# Substitutions in a minibinder against a DUF6879 protein

The binder covers a surface of the DUF6879 domain-containing protein from Streptosporangiaceae where a helix lies alongside strands and loops, mixing charged, polar and hydrophobic side chains. The binder has 73 residues. Its first helix meets the target's helix, and its second also reaches the strands and loops.

Target sequence: MALLTPAEFGALWDAFQHTAFKFEVRDRYDVPSEQESLRRFLAGQPDPERAARPWLAKMKAATGEGKRVERVRVVTEPHSDYVRWLLAGAPLNAAAGEDVRYLPRTHAATLELPDHDFAIFDSARLVLLNFDDQDRPLQHELVTDPDMVLRHCQWRDAAWHHAMPYDQYAGR

Starting binder: MSEEERKREERIEKLEAIKATSAENYEGLAKNLEELRKEGKLSKAKEKELLKEMKFSADHMREYSILIEKAKK

Predicted structure:
């Protein structure tokens, strides 16, 4: 197991060959680069920079090459301000080729899914995504133990098959 | 056999099991898609979602096969 710098974590998103998956369980993430967009959203103000984020261009390039970027978000209902903001922006992620599914927390509780965030690259590399009690990112942890990687692949598959695609979730 | 060899064989067995589960999911989705098509109940939107879920299973089965092959040497 090894702690990753932000640059090393970013390099995994550049290096994966086929699939990348993220499991996200928090109703809020305190990420400094997102604060102005969230503030504008809550104030009812336009945010033209949201569509221009470098992440979307990177994902569009990767998915255009046939790679898959998939995600399950476990969310509490009624939605937090952060989740409302995420859902408002979800069409931009979909246009970049990301496939994000949503799982209500009450449903996730019945499935014995883990309560921690993680990412899996090519079904072979696991990153445990660490956050403090104030939802701020800590150093993420690369895990190479094959048994831990396999267990998280099983959780990914279960979460994916039970989660709702955006159009279905938003249309409820 | 050595401890390392036993662990490798256990990993292959677990990979084969998760691959088999993915294959069962794929087959169930394919049967559902075929049933809906026969009954005239398959919308374009539903077809797209079923095919996407089948592809999820199929691509991960391929990744498991790669890992199984690497584990065998």
């Amino acid at each position: 197991m090894a702690l990753l710098t932000p640059a090393e974590f970013g390099a995994l998103w550049d290096a994966f060959q086929h699939t990348a998956f993220k499991f996200e369980v928090r109703d809020r993430y305190d990420v400094p680069s997102e604060q102005e967009s969230l503030r504008r959203f809550l104030a009812g103000q336009p945010d033209p920079e949201r569509a221009a984020r470098p992440w979307l261009a990177k994902m569009k390039a990767a998915t255009g090459e046939g790679k898959r970027v998939e995600r399950v978000r476990v969310v509490t209902e009624p939605h937090s301000d952060y989740v409302r903001w995420l859902l408002a922006g979800a069409p931009l992620n979909a246009a970049a080729g990301e496939d994000v599914r949503y799982l209500p927390r009450t449903h996730a509780a019945t499935l014995e899914l883990p309560d921690h965030d993680f990412a899996i690259f090519d079904s072979a590399r696991l990153v445990l995504l660490n956050f403090d009690d104030q939802d701020r990112p800590l150093q993420h942890e690369l895990v190479t133990d094959p048994d831990m990687v396999l267990r998280h692949c099983q959780w990914r598959d279960a979460a994916w098959h039970h989660a709702m695609p955006y159009d279905q979730y938003a249309g409820r | 056999m050595s401890e390392e060899e036993r662990k490798r064989e256990e990993r292959i067995e677990k990979l084969e099991a998760i691959k088999a589960t993915s294959a069962e999911n794929y087959e169930g989705l394919a049967k559902n898609l075929e049933e809906l098509r026969k009954e005239g109940k398959l919308s374009k939107a539903k077809e797209k979602e079923l095919l996407k879920e089948m592809k999820f299973s199929a691509d991960h089965m391929r990744e498991y096969s790669i890992l199984i092959e690497k584990a065998k040497k």

All structures and changes in binding here are predicted, not measured. Each design makes substitutions in the running best, which is initially the starting binder.

## H60→V

Does the H60→V variant enhance binding to the target? No, it reduces predicted binding. H60, on the binder's second helix, rests against target T19 and R156 and hydrogen-bonds to S123 and R156. Valine cannot form those bonds, which may be why no reliable complex emerges.

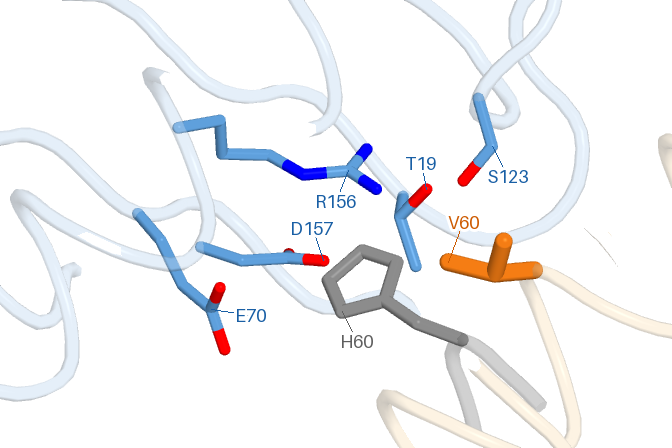
H60→V near target T19, S123 and R156, with the old side chain gray, the new one orange and target residues blue. These views use one predicted model apiece and draw its polar contacts as dashes; some don't hold up in repeat predictions, and the text doesn't count them.

## K14→Y and F56→A

Would K14→Y with F56→A help or hurt the interaction? Hurt, by prediction. Binder K14, on the first helix, pairs with target D147 and touches L150, while binder F56, on the second, lies against target E70, R156, D157 and W160. The design has no dependable placement, and either the lost charge or the lost ring could be responsible.

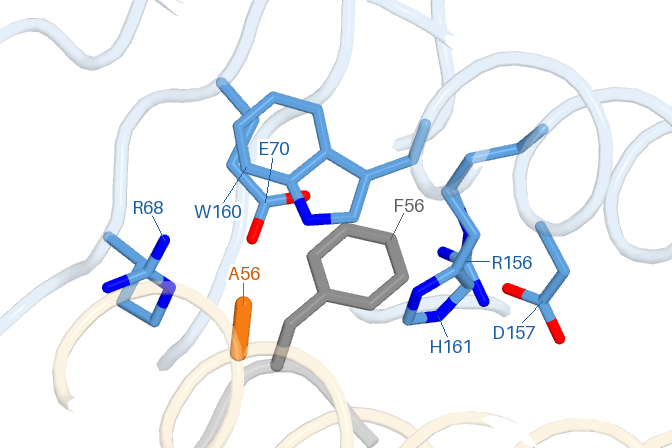
F56→A among target E70, R156, D157 and W160.

## I18→A

How would I18→A change the interaction? It likely wouldn't, as predicted binding stays about the same. Binder I18, on the first helix, sits against target L150, C153 and Q154. Alanine only grazes L150 and Q154, but binder L15 now meets target L150, perhaps compensating. The running best keeps isoleucine.

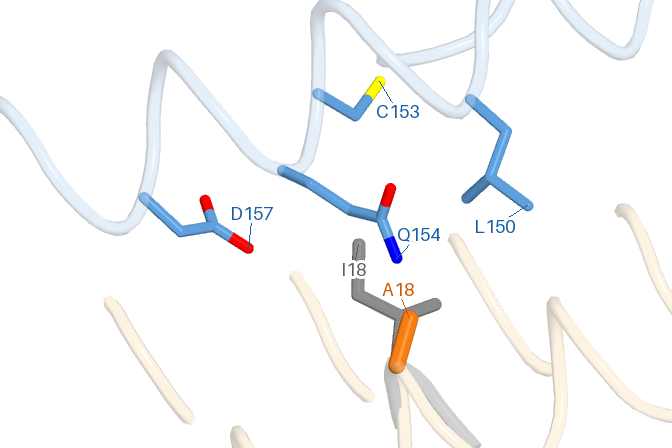
I18→A beside target L150, C153 and Q154.

## E63→K

How does the E63→K variant stack up against the running best? Behind it on predicted binding. Binder E63, on the second helix, hydrogen-bonds to target T19 and S123 beside the acidic D122. Lysine might seem to suit D122, yet no clear binding mode results, possibly because it cannot accept hydrogen bonds from the two hydroxyls.

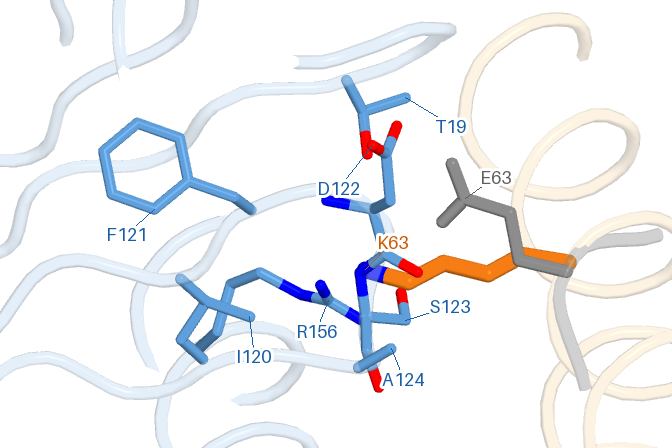
E63→K laid onto the earlier design's pose, near target T19, D122 and S123.

## F56→R

Does the F56→R variant enhance binding? Yes, predicted binding improves greatly. Arginine keeps the ring's contact with target E70 and W160 and adds salt bridges to E70 and D157, which plausibly outweigh the nearby positive charges of target R68 and R156. Binder E53 also gains a hydrogen bond to target W160, while binder D59 stops packing against target R68. This design becomes the running best.

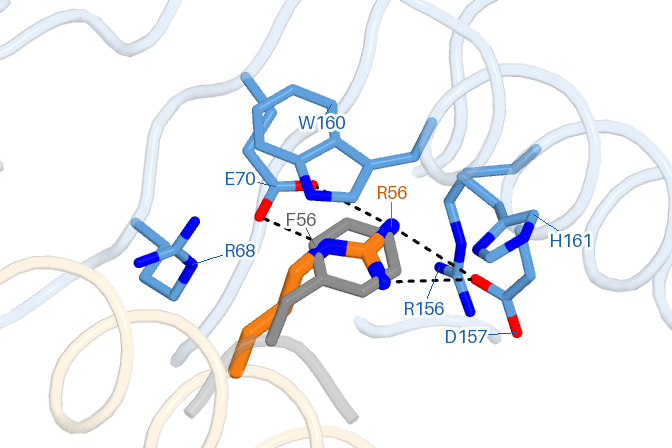
F56→R among target R68, E70, R156, D157 and W160.

## K44→E and R56→T

Would K44→E with R56→T help or hurt? The pair is predicted to hurt badly, and yields no reliable complex. Binder K44, on the second helix, has no lasting target contact, whereas R56 bridges target E70 and D157. Losing arginine is the likelier cause, though this design cannot separate the two.

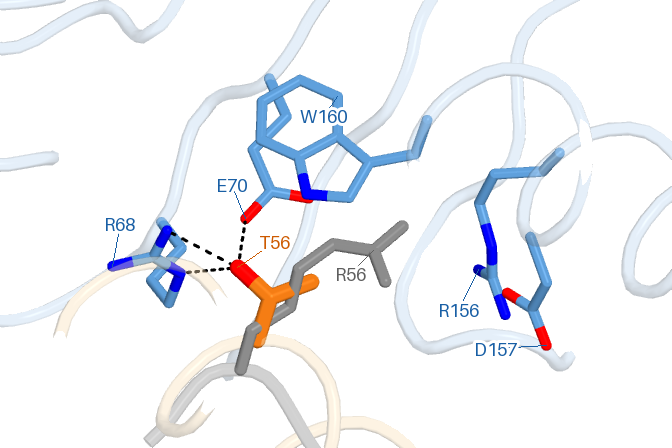
R56→T near target E70, D157 and W160.

## D59→E

How would D59→E change the interaction? It is expected to weaken it. Binder D59, on the second helix, rests on target T19, while the longer glutamate only brushes target H18 and T19. Binder R62 loses contact with target H18, and binder E63 loses its bond to the target T19 backbone. The charge is unchanged, so the extra length may unsettle these neighbors.

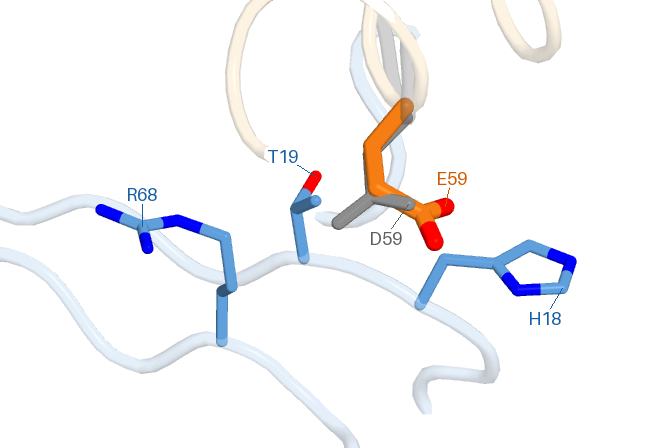
D59→E beside target H18, T19 and R68.

## R62→L and Y64→R

How does R62→L with Y64→R stack up against the running best? Far behind it on modelled binding, with no trustworthy placement. On the binder's second helix, R62 touches target H18, and Y64 lies against target S123 and hydrogen-bonds to R156. An arginine at 64 could repel R156, but either substitution may contribute.

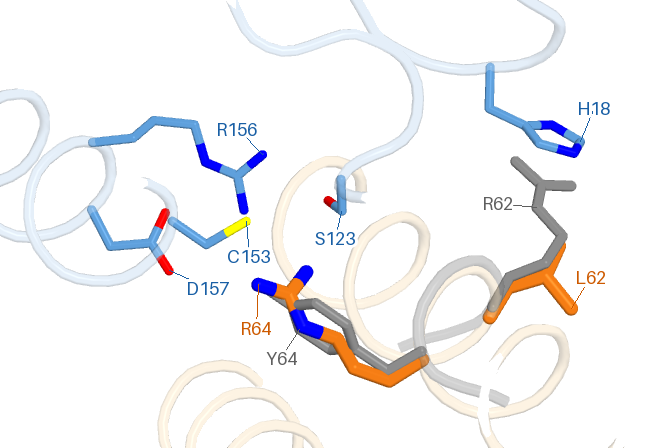
Y64→R and R62→L laid onto the earlier design's pose, near target H18, S123 and R156.

## R56→E and R62→T

Does R56→E with R62→T enhance binding? No, predicted binding falls sharply, and the bound arrangement is uncertain. Glutamate brings a negative charge to where arginine pairs with target E70 and D157, so repulsion is plausible. Removing binder R62 from beside target H18 may add to the cost.

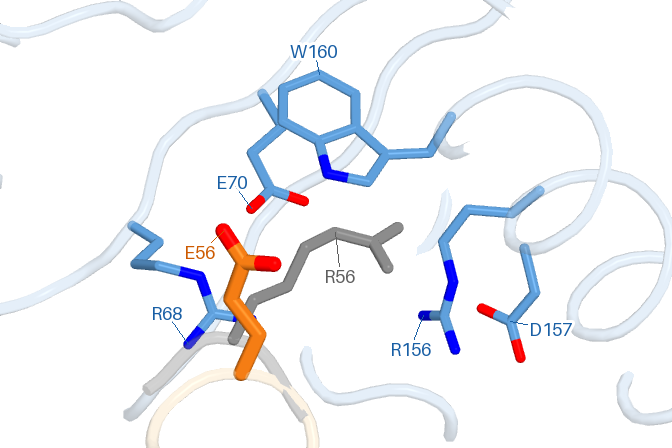
R56→E among target R68, E70, R156 and D157.

## R56→T

Would R56→T alone help or hurt? It would hurt badly, by prediction, with no convincing complex. Threonine is short, branched and uncharged, and probably replaces neither the salt bridges to target E70 and D157 nor the contact with W160. This substitution is enough for a large loss without K44→E.

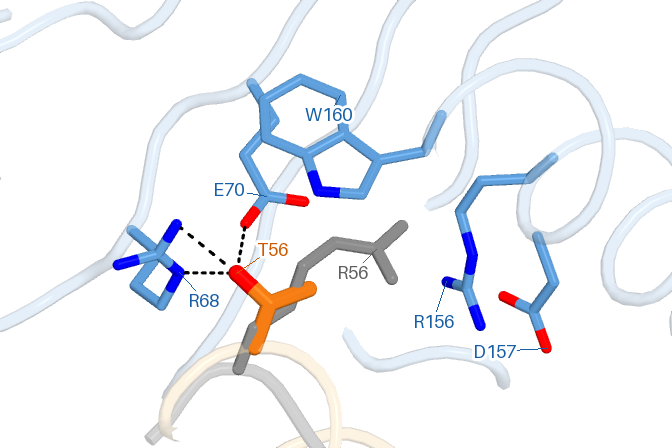
R56→T beside target R68, E70, D157 and W160.

## Y64→K

How would Y64→K change the interaction? It is predicted to weaken it greatly, leaving no well-defined pose. Tyrosine offers a ring to target S123 and a hydrogen bond to R156. Lysine lacks the ring and brings a positive charge toward R156, the same possible conflict as with arginine here.

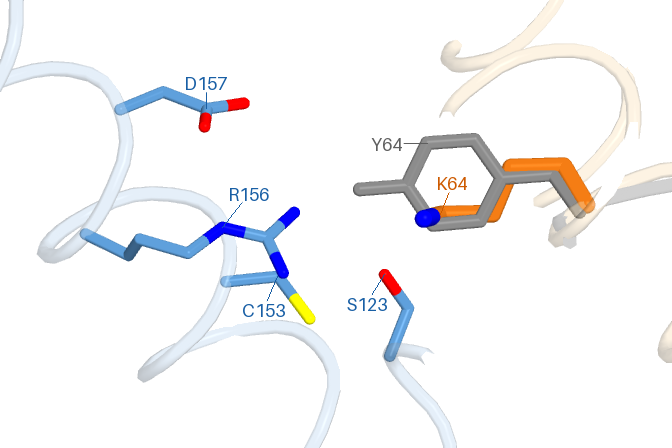
Y64→K laid onto the earlier design's pose, near target S123, C153, R156 and D157.

## R56→Q and I66→A

How does R56→Q with I66→A compare with the running best? It falls far behind in predicted binding and cannot be placed reliably. Neutral glutamine cannot keep the salt bridges to target E70 and D157. Binder I66, on the second helix, only skims target H18, so suspicion falls on position 56, though neither substitution is isolated.

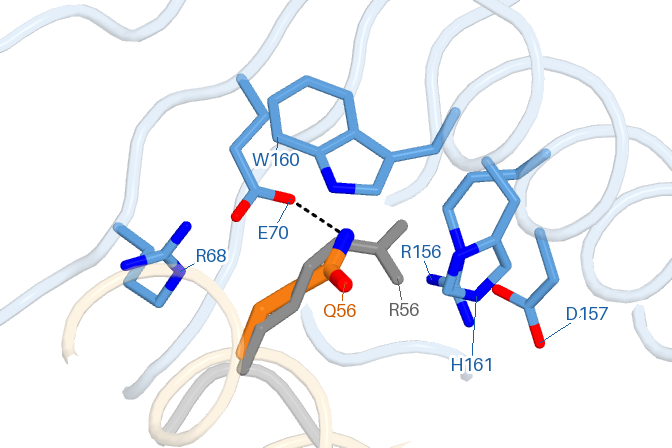
R56→Q near target E70, D157, W160 and H161.

## E63→I

Does the E63→I variant enhance binding? No, it greatly reduces computed binding, and no dependable complex forms. In the running best, E63 hydrogen-bonds to target S123 and to both the side chain and backbone of T19. Isoleucine removes the like charge beside target D122, but the lost bonds appear to matter more.

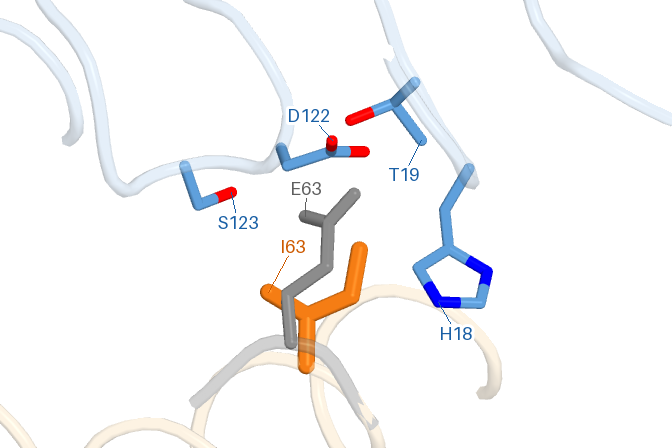
E63→I beside target H18, T19, D122 and S123.

## N25→R and L67→I

Would N25→R with L67→I help or hurt? Help, according to the prediction. Binder N25, on the first helix, has no stable partner on the target, whereas arginine forms a salt bridge to target D157. At binder position 67, on the second helix, both side chains touch target A124. The new bridge is a plausible cause, but is not tested alone. Both substitutions join the running best.

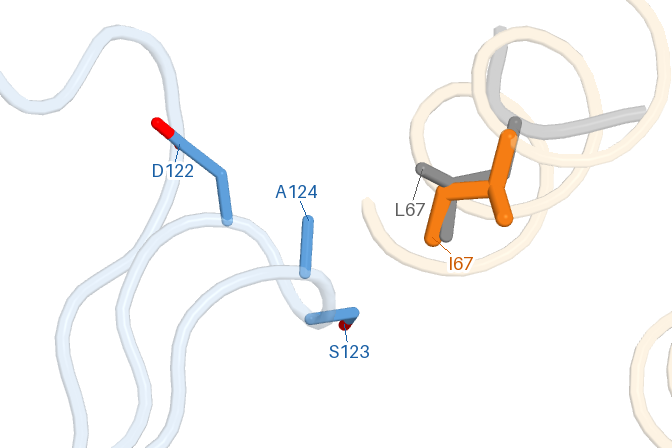
L67→I beside target D122, S123 and A124.

## R56→N and E63→D

How would R56→N with E63→D change the interaction? It likely wouldn't, with predicted binding roughly level. Asparagine gives up the salt bridges but hydrogen-bonds to target E70 and touches W160. Aspartate keeps hydrogen bonds to target T19 and S123, though not the backbone bond. Binder R25, absent from the earlier designs that replace R56, gains a hydrogen bond to target H161 and may cushion the loss. Neither substitution is kept.

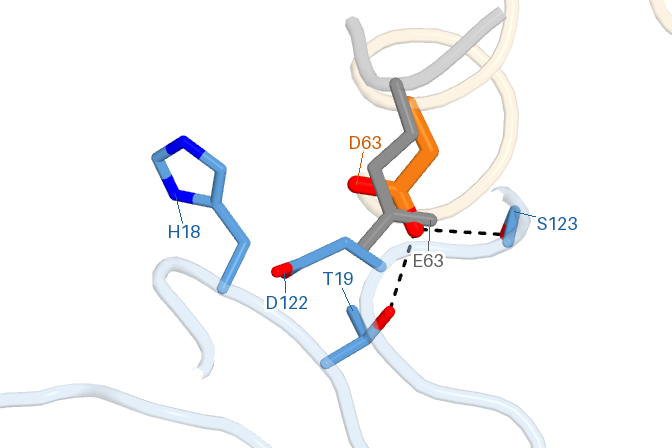
E63→D near target H18, T19, D122 and S123.

## D59→Q

How does the D59→Q variant stack up against the running best? Behind it on predicted binding. Glutamine keeps aspartate's contact with target T19 and adds a hydrogen bond to target H18. However, binder K55 loses its bond to the target G66 backbone, and binder H60 its bond to target R156. As with glutamate, a longer side chain seems to disturb its neighbors.

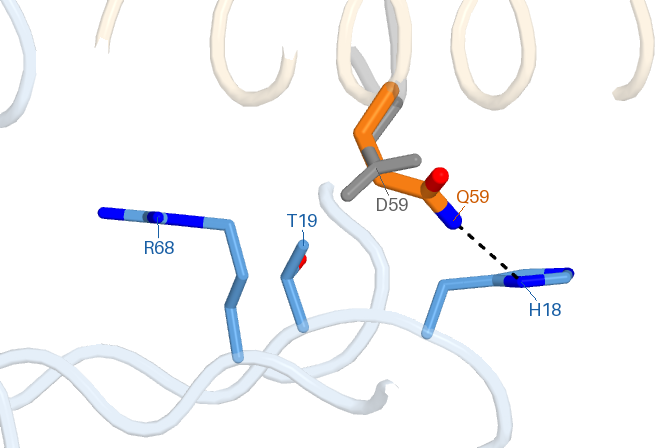
D59→Q beside target H18, T19 and R68.

## I18→F

Does the I18→F variant enhance binding? Yes, it enhances predicted binding. In the running best, binder I18 rests only on target L150, while phenylalanine covers both L150 and Q154. The broader packing may outweigh the loss of the hydrogen bond from binder H60 to target R156. This design becomes the running best.

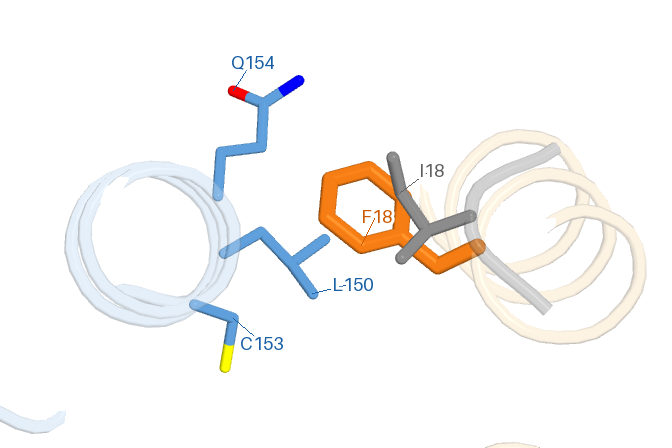
I18→F beside target L150, C153 and Q154.

## What this target wants from a binder

The best design overall carries I18→F, N25→R, F56→R and L67→I, and is predicted to bind far better than the start, with a confidently modelled interface.

Final binder: MSEEERKREERIEKLEAFKATSAERYEGLAKNLEELRKEGKLSKAKEKELLKEMKRSADHMREYSIIIEKAKK

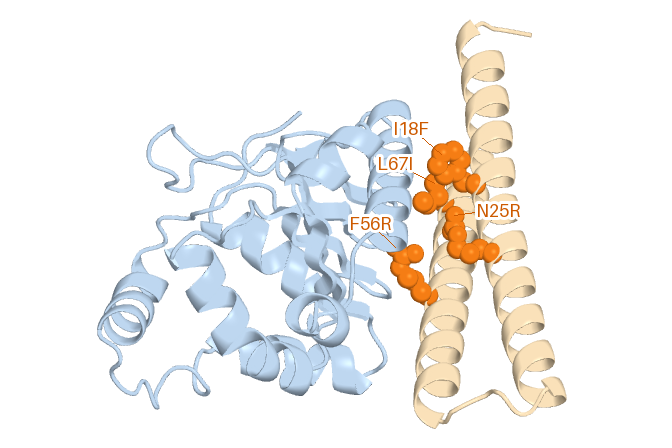
The whole final complex, with the target pale blue, the binder pale orange and side chains that differ from the start as orange spheres.

The predictions favor arginine at binder position 56, bridging target E70 and D157 and lying against W160. Threonine there fares poorly, as do paired substitutions involving alanine, glutamate or glutamine. Asparagine holds level in the one setting tried, alongside binder R25 and D63.

Along the rest of the second helix, they favor a short aspartate at 59, histidine at 60, a carboxylate at 63 for target T19 and S123, and tyrosine at 64 facing target R156. They argue against glutamate or glutamine at 59, valine at 60, lysine or isoleucine at 63, and a positive charge at 64.

On the first helix, they favor phenylalanine at 18 over target L150 and Q154. Binder R25 and I67 are supported only as a pair, and the bridge from R25 to target D157 is not among the final model's contacts.